Client: The target is a bacterial type II toxin-antitoxin system toxin of the RelE/ParE family.

Target sequence: MTLQVFQSPLFERQKKHLHPKEIGILDDVIRRLSDDPQIGQEKKGDLASVCVYKFKVKTRLLLLAYEFNESELLLISIESHQHFYRDLKRYIKA

Starting nanobody, numbered sequentially: QVQLVESGGGLVQAGGSLRLSCAASGAVSSLRAVTWFRQAPGKEREFVAAVRLRYDVTTYLPSVKGRFTISRDNAKNTVYLQMSSLKPEDTAVYYCGGKRGFRALREGNVDYWGQGTQVTVSS

In silico complex, binder last:
């Protein structure tokens, strides 16, 4: 099962600021998630239905927020750990 | 229990513009997406555009991308479809649909439908 990938405006902006090596690894992560989106951690509370996948590039820990359904993978944000949850909560606040 | 009412349809010459409105009332906080579909006579209903409300993500049918823009006014619980550079092939009844939860943007996943508004583009 391979999901169709979509990107939020926030994700698009954040990806542009990643180092080329980080982008390469992120693209591999996105391919893995499009085939098996359940490898991330589903969140609760304010972030209900949002999943987070953590991965390292050298010494940096990057967190990828996403949602998925039976056919689609929506990439929400990509950020290092320090402000990730605060920024994500602010972005999805209605 | 969400009610959707489309408006703004009409007759317009090719190259012209129209703005459609989809006004939502009732339990509007339950909506995660608003989608526009259209149906020309003798054809199946086709996806046109959508906005996923939680992340403000928009999606467009390729043939309308660059000509149509979806936007919204949260104070009025209204989603707009600005249609520009209209062509005779855009002639159809336009429907807005409301979706709960994060679902694929197919018509079978629409929870609430409006009544439709006619758009006619003459040459």
């Amino acid at each position: 099962m391979t999901l169709q990938v979509f990107q939020s405006p926030l994700f698009e902006r954040q990806k542009k600021h990643l180092h080329p090596k980080e982008i390469g690894i992120l693209d591999d992560v996105i391919r893995r998630l499009s085939d098996d989106p359940q490898i991330g951690q589903e969140k609760k509370g304010d972030l209900a239905s949002v999943c987070v996948y953590k991965f390292k590039v050298k010494t940096r820990l990057l967190l990828l927020a996403y949602e998925f359904n039976e056919s689609e993978l929506l990439l929400i944000s990509i950020e290092s750990h320090q402000h990730f949850y605060r920024d994500l909560k602010r972005y999805i606040k209605a | 229990q969400v009610q959707l009412v489309e408006s703004g349809g009409g007759l317009v010459q090719a190259g012209g513009s129209l703005r459609l409105s989809c006004a939502a009332s009732g339990a509007v906080s339950s909506l995660r997406a608003v989608t526009w579909f259209r149906q020309a006579p003798g054809k199946e209903r086709e996806f046109v555009a959508a906005v996923r409300l939680r992340y403000d993500v928009t999606t467009y049918l390729p043939s309308v991308k660059g000509r149509f823009t979806i936007s919204r006014d949260n104070a009025k619980n209204t989603v707009y479809l600005q249609m520009s550079s209209l062509k005779p092939e855009d002639t159809a009844v336009y429907y807005c649909g409301g979706k709960r939860g994060f679902r694929a943007l197919r018509e079978g996943n629409v929870d609430y439908w409006g009544q439709g508004t006619q758009v006619t583009v003459s040459s």

Consultant: Every structure, gain, loss or lack of change discussed here is computed rather than measured.

Client: What does p.Tyr55Asp/p.Asp56Glu do in the nanobody's CDR2?

Consultant: Tyr55 hydrogen-bonds to target Glu67 and, through backbone, to Tyr91, and lies against Leu74, Ile76 and Ile92. Asp56 grazes target Pro9. Predicted affinity decreases, and the complex cannot be placed reliably. An acid probably suits neither those hydrophobic neighbours nor Glu67, though both swaps may contribute.

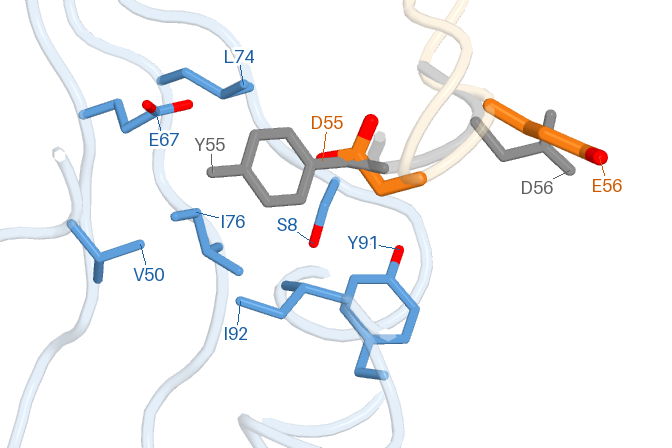
The p.Tyr55Asp/p.Asp56Glu swaps on the earlier pose near target Glu67, Leu74 and Tyr91, with old side chains gray, new ones orange and target residues blue. These views use one predicted model apiece and draw its polar contacts as dashes; the discussion ignores those that don't recur across predictions.

Client: What about p.Val57Arg/p.Ala104Ser?

Consultant: Val57 in CDR2 rests against target Ser8 and Leu74, while Ala104 in CDR3 skims target residues 69 to 72. This is a poorer predicted binder than the start, with an uncertain pose. A bulky charge beside Leu74 may be unwelcome, but the swaps cannot be separated.

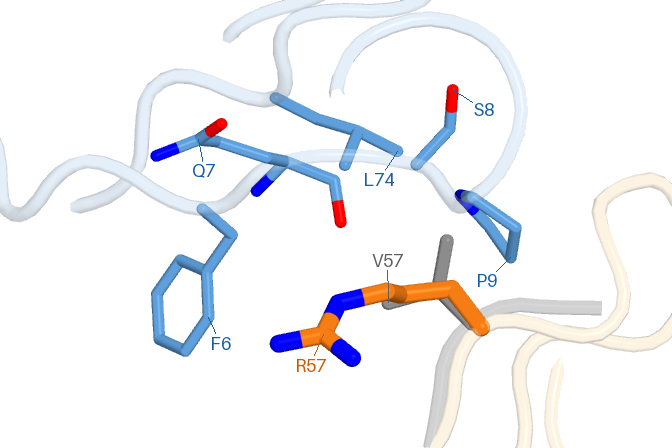
The p.Val57Arg swap on the earlier pose, near target Phe6, Ser8 and Leu74.

Client: And p.Arg103Lys?

Consultant: Arg103 in CDR3 only brushes target Asn69 and Glu72. Predicted binding is improved, making this the best design so far. Lysine keeps the positive charge and the same faint contacts, so they do not explain the gain.

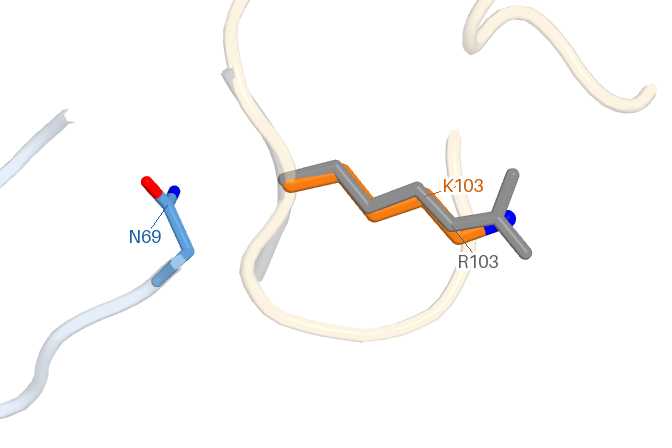
The p.Arg103Lys swap beside target Asn69.

Client: What happens on adding p.Val57Leu/p.Phe102Thr?

Consultant: Val57 touches target Ser8 and Leu74, and Phe102 in CDR3 covers target Glu67, Phe68, Asn69 and Leu74. Predicted affinity increases greatly, and both swaps are kept. Leu57 additionally reaches target Phe6 and Gln7, Thr102 makes a backbone hydrogen bond to Asn69, and nanobody Arg52 now meets Leu74. Leucine may fill its site better while the small threonine lets the loops settle, but neither earns the credit alone.

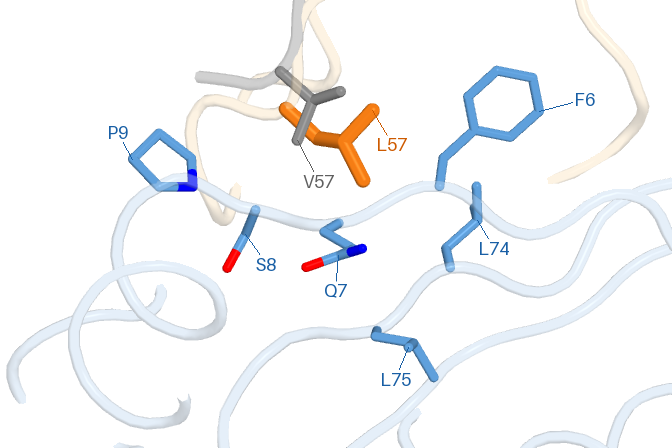
The p.Val57Leu swap among target Phe6, Gln7, Ser8 and Leu74.

Client: How does p.Asp56Gly fare?

Consultant: Asp56 now lightly touches target Pro9 and Tyr91. The design scores far below the best design so far. Glycine retains only the touch on Pro9. That small loss hardly explains the drop; perhaps glycine makes CDR2 too flexible.

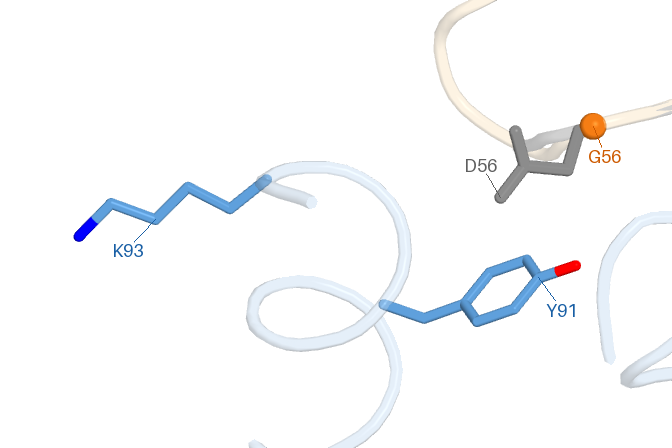
The p.Asp56Gly swap near target Tyr91 and Lys93.

Client: What about p.Leu105Arg in CDR3?

Consultant: Leu105 makes only glancing contact with target Glu72. The design is predicted to bind much more weakly, and no dependable pose emerges. Offering a positive charge near an acid is apparently not enough. Leucine might support the loop's shape, but the contacts leave the cause open.

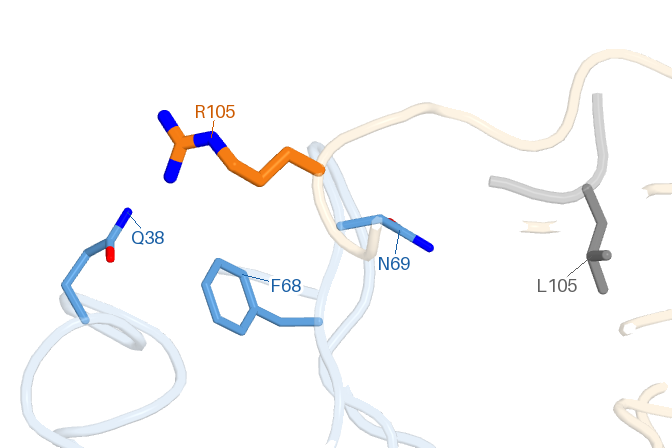
The p.Leu105Arg swap on the earlier pose, near target Gln38, Phe68 and Asn69.

Client: And p.Leu57Phe?

Consultant: Leu57 sits against target Phe6, Gln7, Ser8 and Leu74. Predicted binding is sharply reduced. Phenylalanine keeps these partners and adds Leu75 and Ile76, but nanobody Tyr55 loses Leu74. The ring probably crowds its neighbour, so touching more of the target need not mean fitting better.

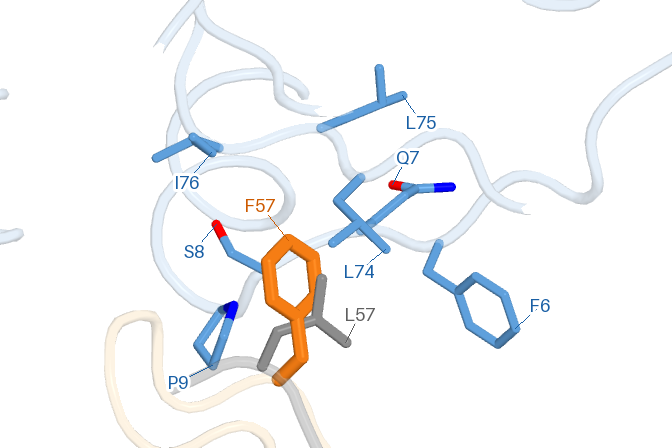
The p.Leu57Phe swap among target Phe6, Leu74, Leu75 and Ile76.

Client: What does p.Arg52Ile/p.Tyr55Arg do?

Consultant: Arg52 in CDR2 forms a salt bridge with target Glu72 and leans on Leu74. Tyr55 bonds to target Glu67 and Tyr91 amid Ser8, Leu74, Ile76 and Ile92. This is a much poorer predicted binder, without a trustworthy placement. Removing the salt bridge or putting charge among hydrophobic residues could each be responsible.

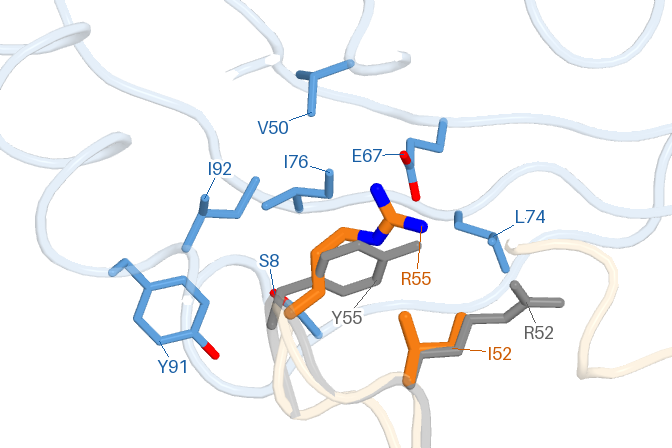
The p.Arg52Ile/p.Tyr55Arg swaps on the earlier pose, near target Glu67, Leu74 and Tyr91.

Client: How about p.Tyr55Ile by itself?

Consultant: Tyr55 spans the target from Ser8 to Ile92 and hydrogen-bonds to Glu67. Predicted affinity decreases steeply. Isoleucine keeps Leu74, Ile76 and the backbone bond to Tyr91, but loses the rest, and nanobody Leu57 slips off target Gln7 and Ser8. Hydrophobicity alone seems insufficient without tyrosine's reach and hydroxyl.

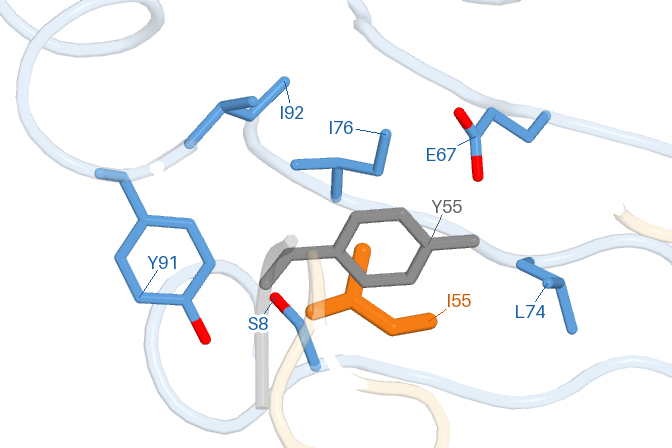
The p.Tyr55Ile swap among target Glu67, Leu74, Ile76 and Tyr91.

Client: And p.Leu53Phe in CDR2?

Consultant: Leu53 has no lasting contact with the target. The design scores well below the best design so far. Phe53 just reaches target Lys93 and nanobody Ala104 gains Glu72, while Leu57 loses target Ser8. The extra bulk may shift the loop, though these modest changes do not fully explain the result.

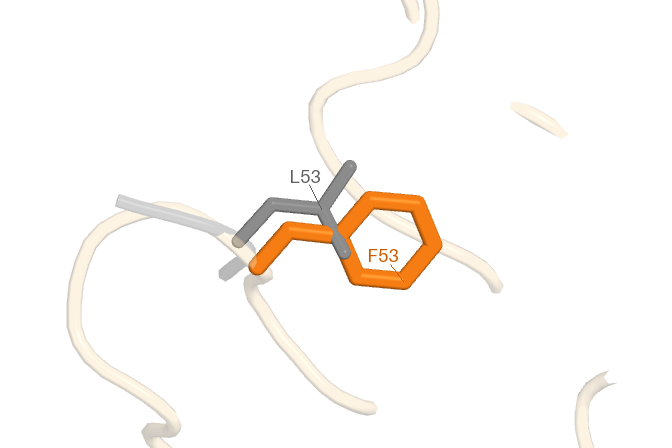
The p.Leu53Phe swap, with no target residue close enough to draw.

Client: What comes of p.Arg54Ser/p.Arg106Ser?

Consultant: Arg54 in CDR2 pairs with target Glu67, hydrogen-bonds to Ser49 and the backbones of Asp46 and Ala48, and lies against Ile92. Arg106 in CDR3 pairs with target Glu70. Predicted binding is greatly reduced, and the pose becomes unreliable. Short, neutral serines cannot form salt bridges with this acidic surface, which is the likely cause, though each arginine's share is unknown.

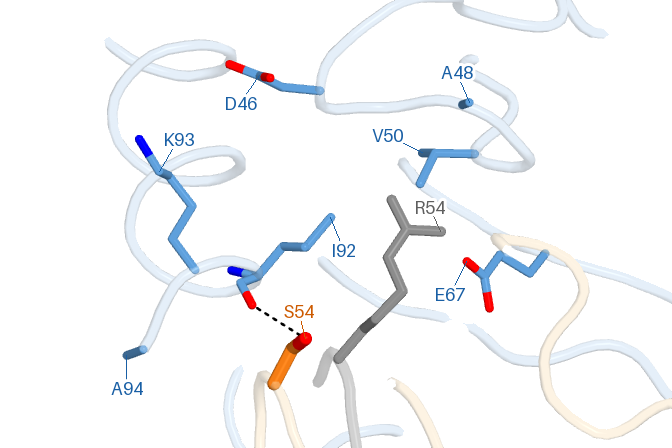
The p.Arg54Ser swap near target Asp46, Ala48, Glu67 and Ile92.

Client: What about p.Tyr55Phe/p.Thr59Ser?

Consultant: Tyr55 combines ring contacts with its hydrogen bond to target Glu67, and Thr59 in CDR2 touches target Phe6. The design is predicted to bind far more weakly, with no well-defined complex. Losing the tyrosine hydroxyl is a plausible reason, but the threonine methyl goes too, so neither is isolated.

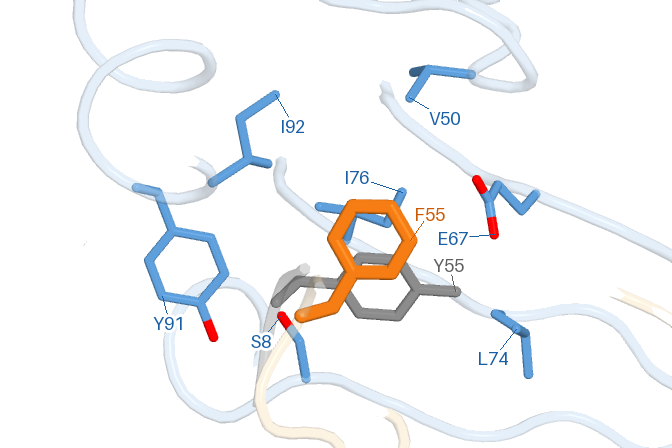
The p.Tyr55Phe swap on the earlier pose, near target Glu67, Leu74 and Tyr91.

Client: And p.Val34Met/p.Thr102Phe?

Consultant: Val34 in CDR1 has no regular target contact, and Thr102 makes its backbone bond to target Asn69. Predicted affinity decreases substantially. Met34 stays off the target, while Phe102 spreads over Glu67, Phe68, Asn69, Glu72 and Leu74. Nanobody Arg52 loses Leu74, and Arg54 loses its bonds to the target backbone. The ring may displace CDR2, although methionine could contribute.

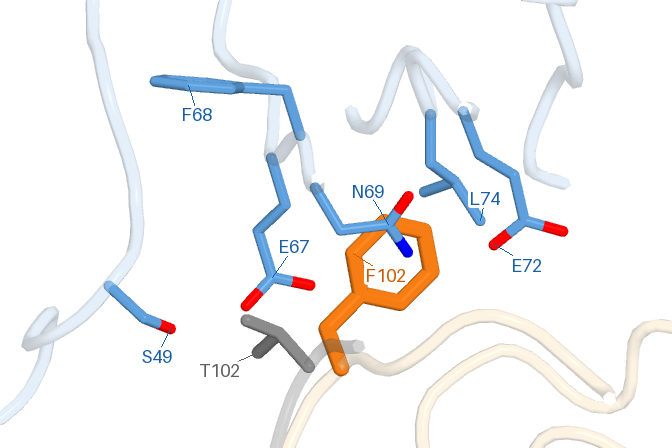
The p.Thr102Phe swap among target Glu67, Phe68, Asn69, Glu72 and Leu74.

Client: How does p.Val34Met/p.Lys99Ile compare?

Consultant: Neither Val34 nor Lys99, in CDR3, steadily touches the target. The design scores above the best design so far and replaces it. The new side chains also stay off the target, but nanobody Thr102 now rests against and hydrogen-bonds to target Glu67. The pair may reposition CDR3 from within. Since Met34 is tolerated here, Phe102 looks the likelier problem in the previous design.

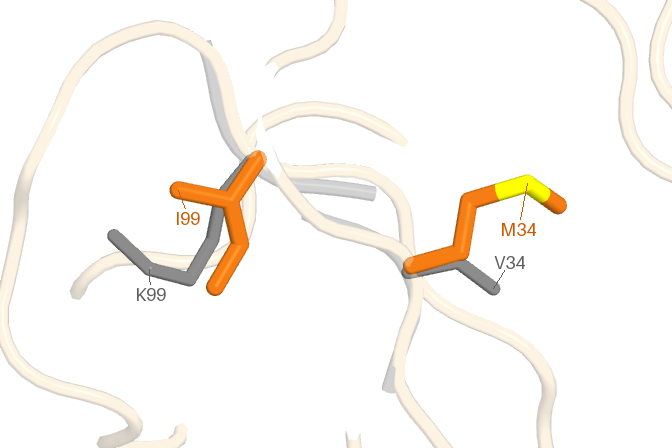
The p.Val34Met/p.Lys99Ile swaps, with no target residue close enough to draw.

Client: What does p.Tyr55Leu do on that background?

Consultant: Tyr55 still bonds to target Glu67 and Tyr91 and contacts Ser8, Leu74 and Ile76. The result is a far poorer predicted binder. Leucine holds only Leu74, Ile76 and the backbone bond to Tyr91, and nanobody Leu57 loses target Gln7, Ser8 and Leu74. As with isoleucine, a shorter, nonpolar side chain seems unable to bridge the site or support its neighbour.

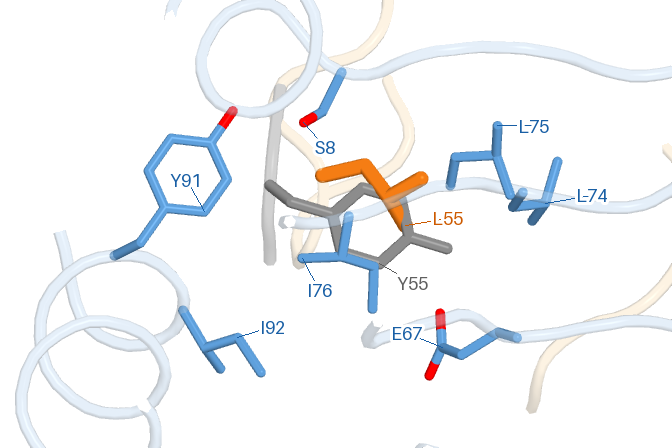
The p.Tyr55Leu swap among target Glu67, Leu74, Ile76 and Tyr91.

Client: And p.Arg52Phe?

Consultant: Arg52 pairs with target Glu72 and lies against Leu74. Predicted binding is markedly reduced. Phe52 contacts target Phe6 and Leu74, nanobody Arg32 forms salt bridges with Glu67 and Glu72, and Ala104 meets Glu72. However, nanobody Arg54 loses its bond to target Ser49, Thr102 its bond to Glu67, and Tyr55 its side-on contact with Tyr91. The new interactions apparently cannot make up for the disturbed network.

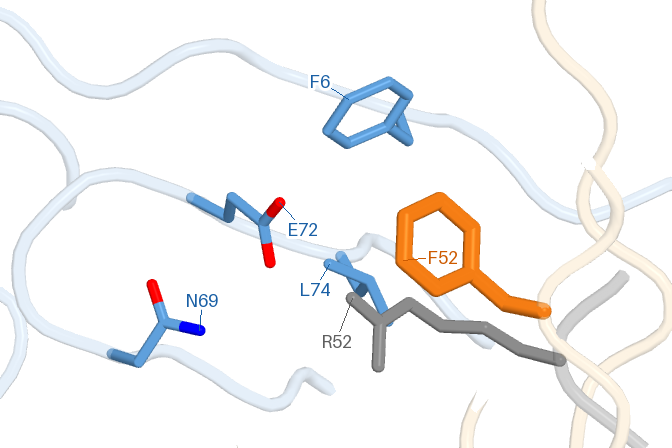
The p.Arg52Phe swap near target Phe6, Asn69, Glu72 and Leu74.

Client: Which design is best overall?

Consultant: The one carrying p.Val34Met/p.Val57Leu/p.Lys99Ile/p.Phe102Thr/p.Arg103Lys. It is predicted to bind far more tightly than the start, and its interface is modelled with confidence.

Final sequence: QVQLVESGGGLVQAGGSLRLSCAASGAVSSLRAMTWFRQAPGKEREFVAAVRLRYDLTTYLPSVKGRFTISRDNAKNTVYLQMSSLKPEDTAVYYCGGIRGTKALREGNVDYWGQGTQVTVSS

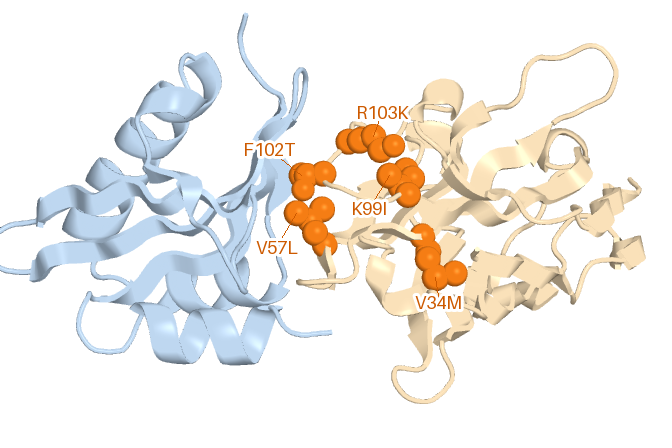
The final complex, with the target pale blue, the nanobody pale orange and side chains differing from the start as orange spheres.

Client: So what does this target want from a binder?

Consultant: The predictions favor a CDR2 that covers the hydrophobic patch around target Leu74 and Ile76 while satisfying the neighbouring acids. Nanobody Tyr55 is central, with a ring for the patch and a hydroxyl for target Glu67. Position 57 suits a mid-sized aliphatic residue such as leucine, with Thr59 beside target Phe6 and Asp56 against Pro9. Arginines at nanobody positions 52, 54 and 106 answer target Glu72, Glu67 and Glu70, respectively. Position 102 appears to suit a small polar residue such as threonine. Lys103 and the Met34/Ile99 pair are favored too, despite little or no direct contact.

The predictions argue against replacing Tyr55, stripping those arginines, or introducing glycine at 56 or arginine at 105. They also disfavor phenylalanine at 52, 53, 57 and probably 102, where added contacts come at the expense of those made by other binder residues.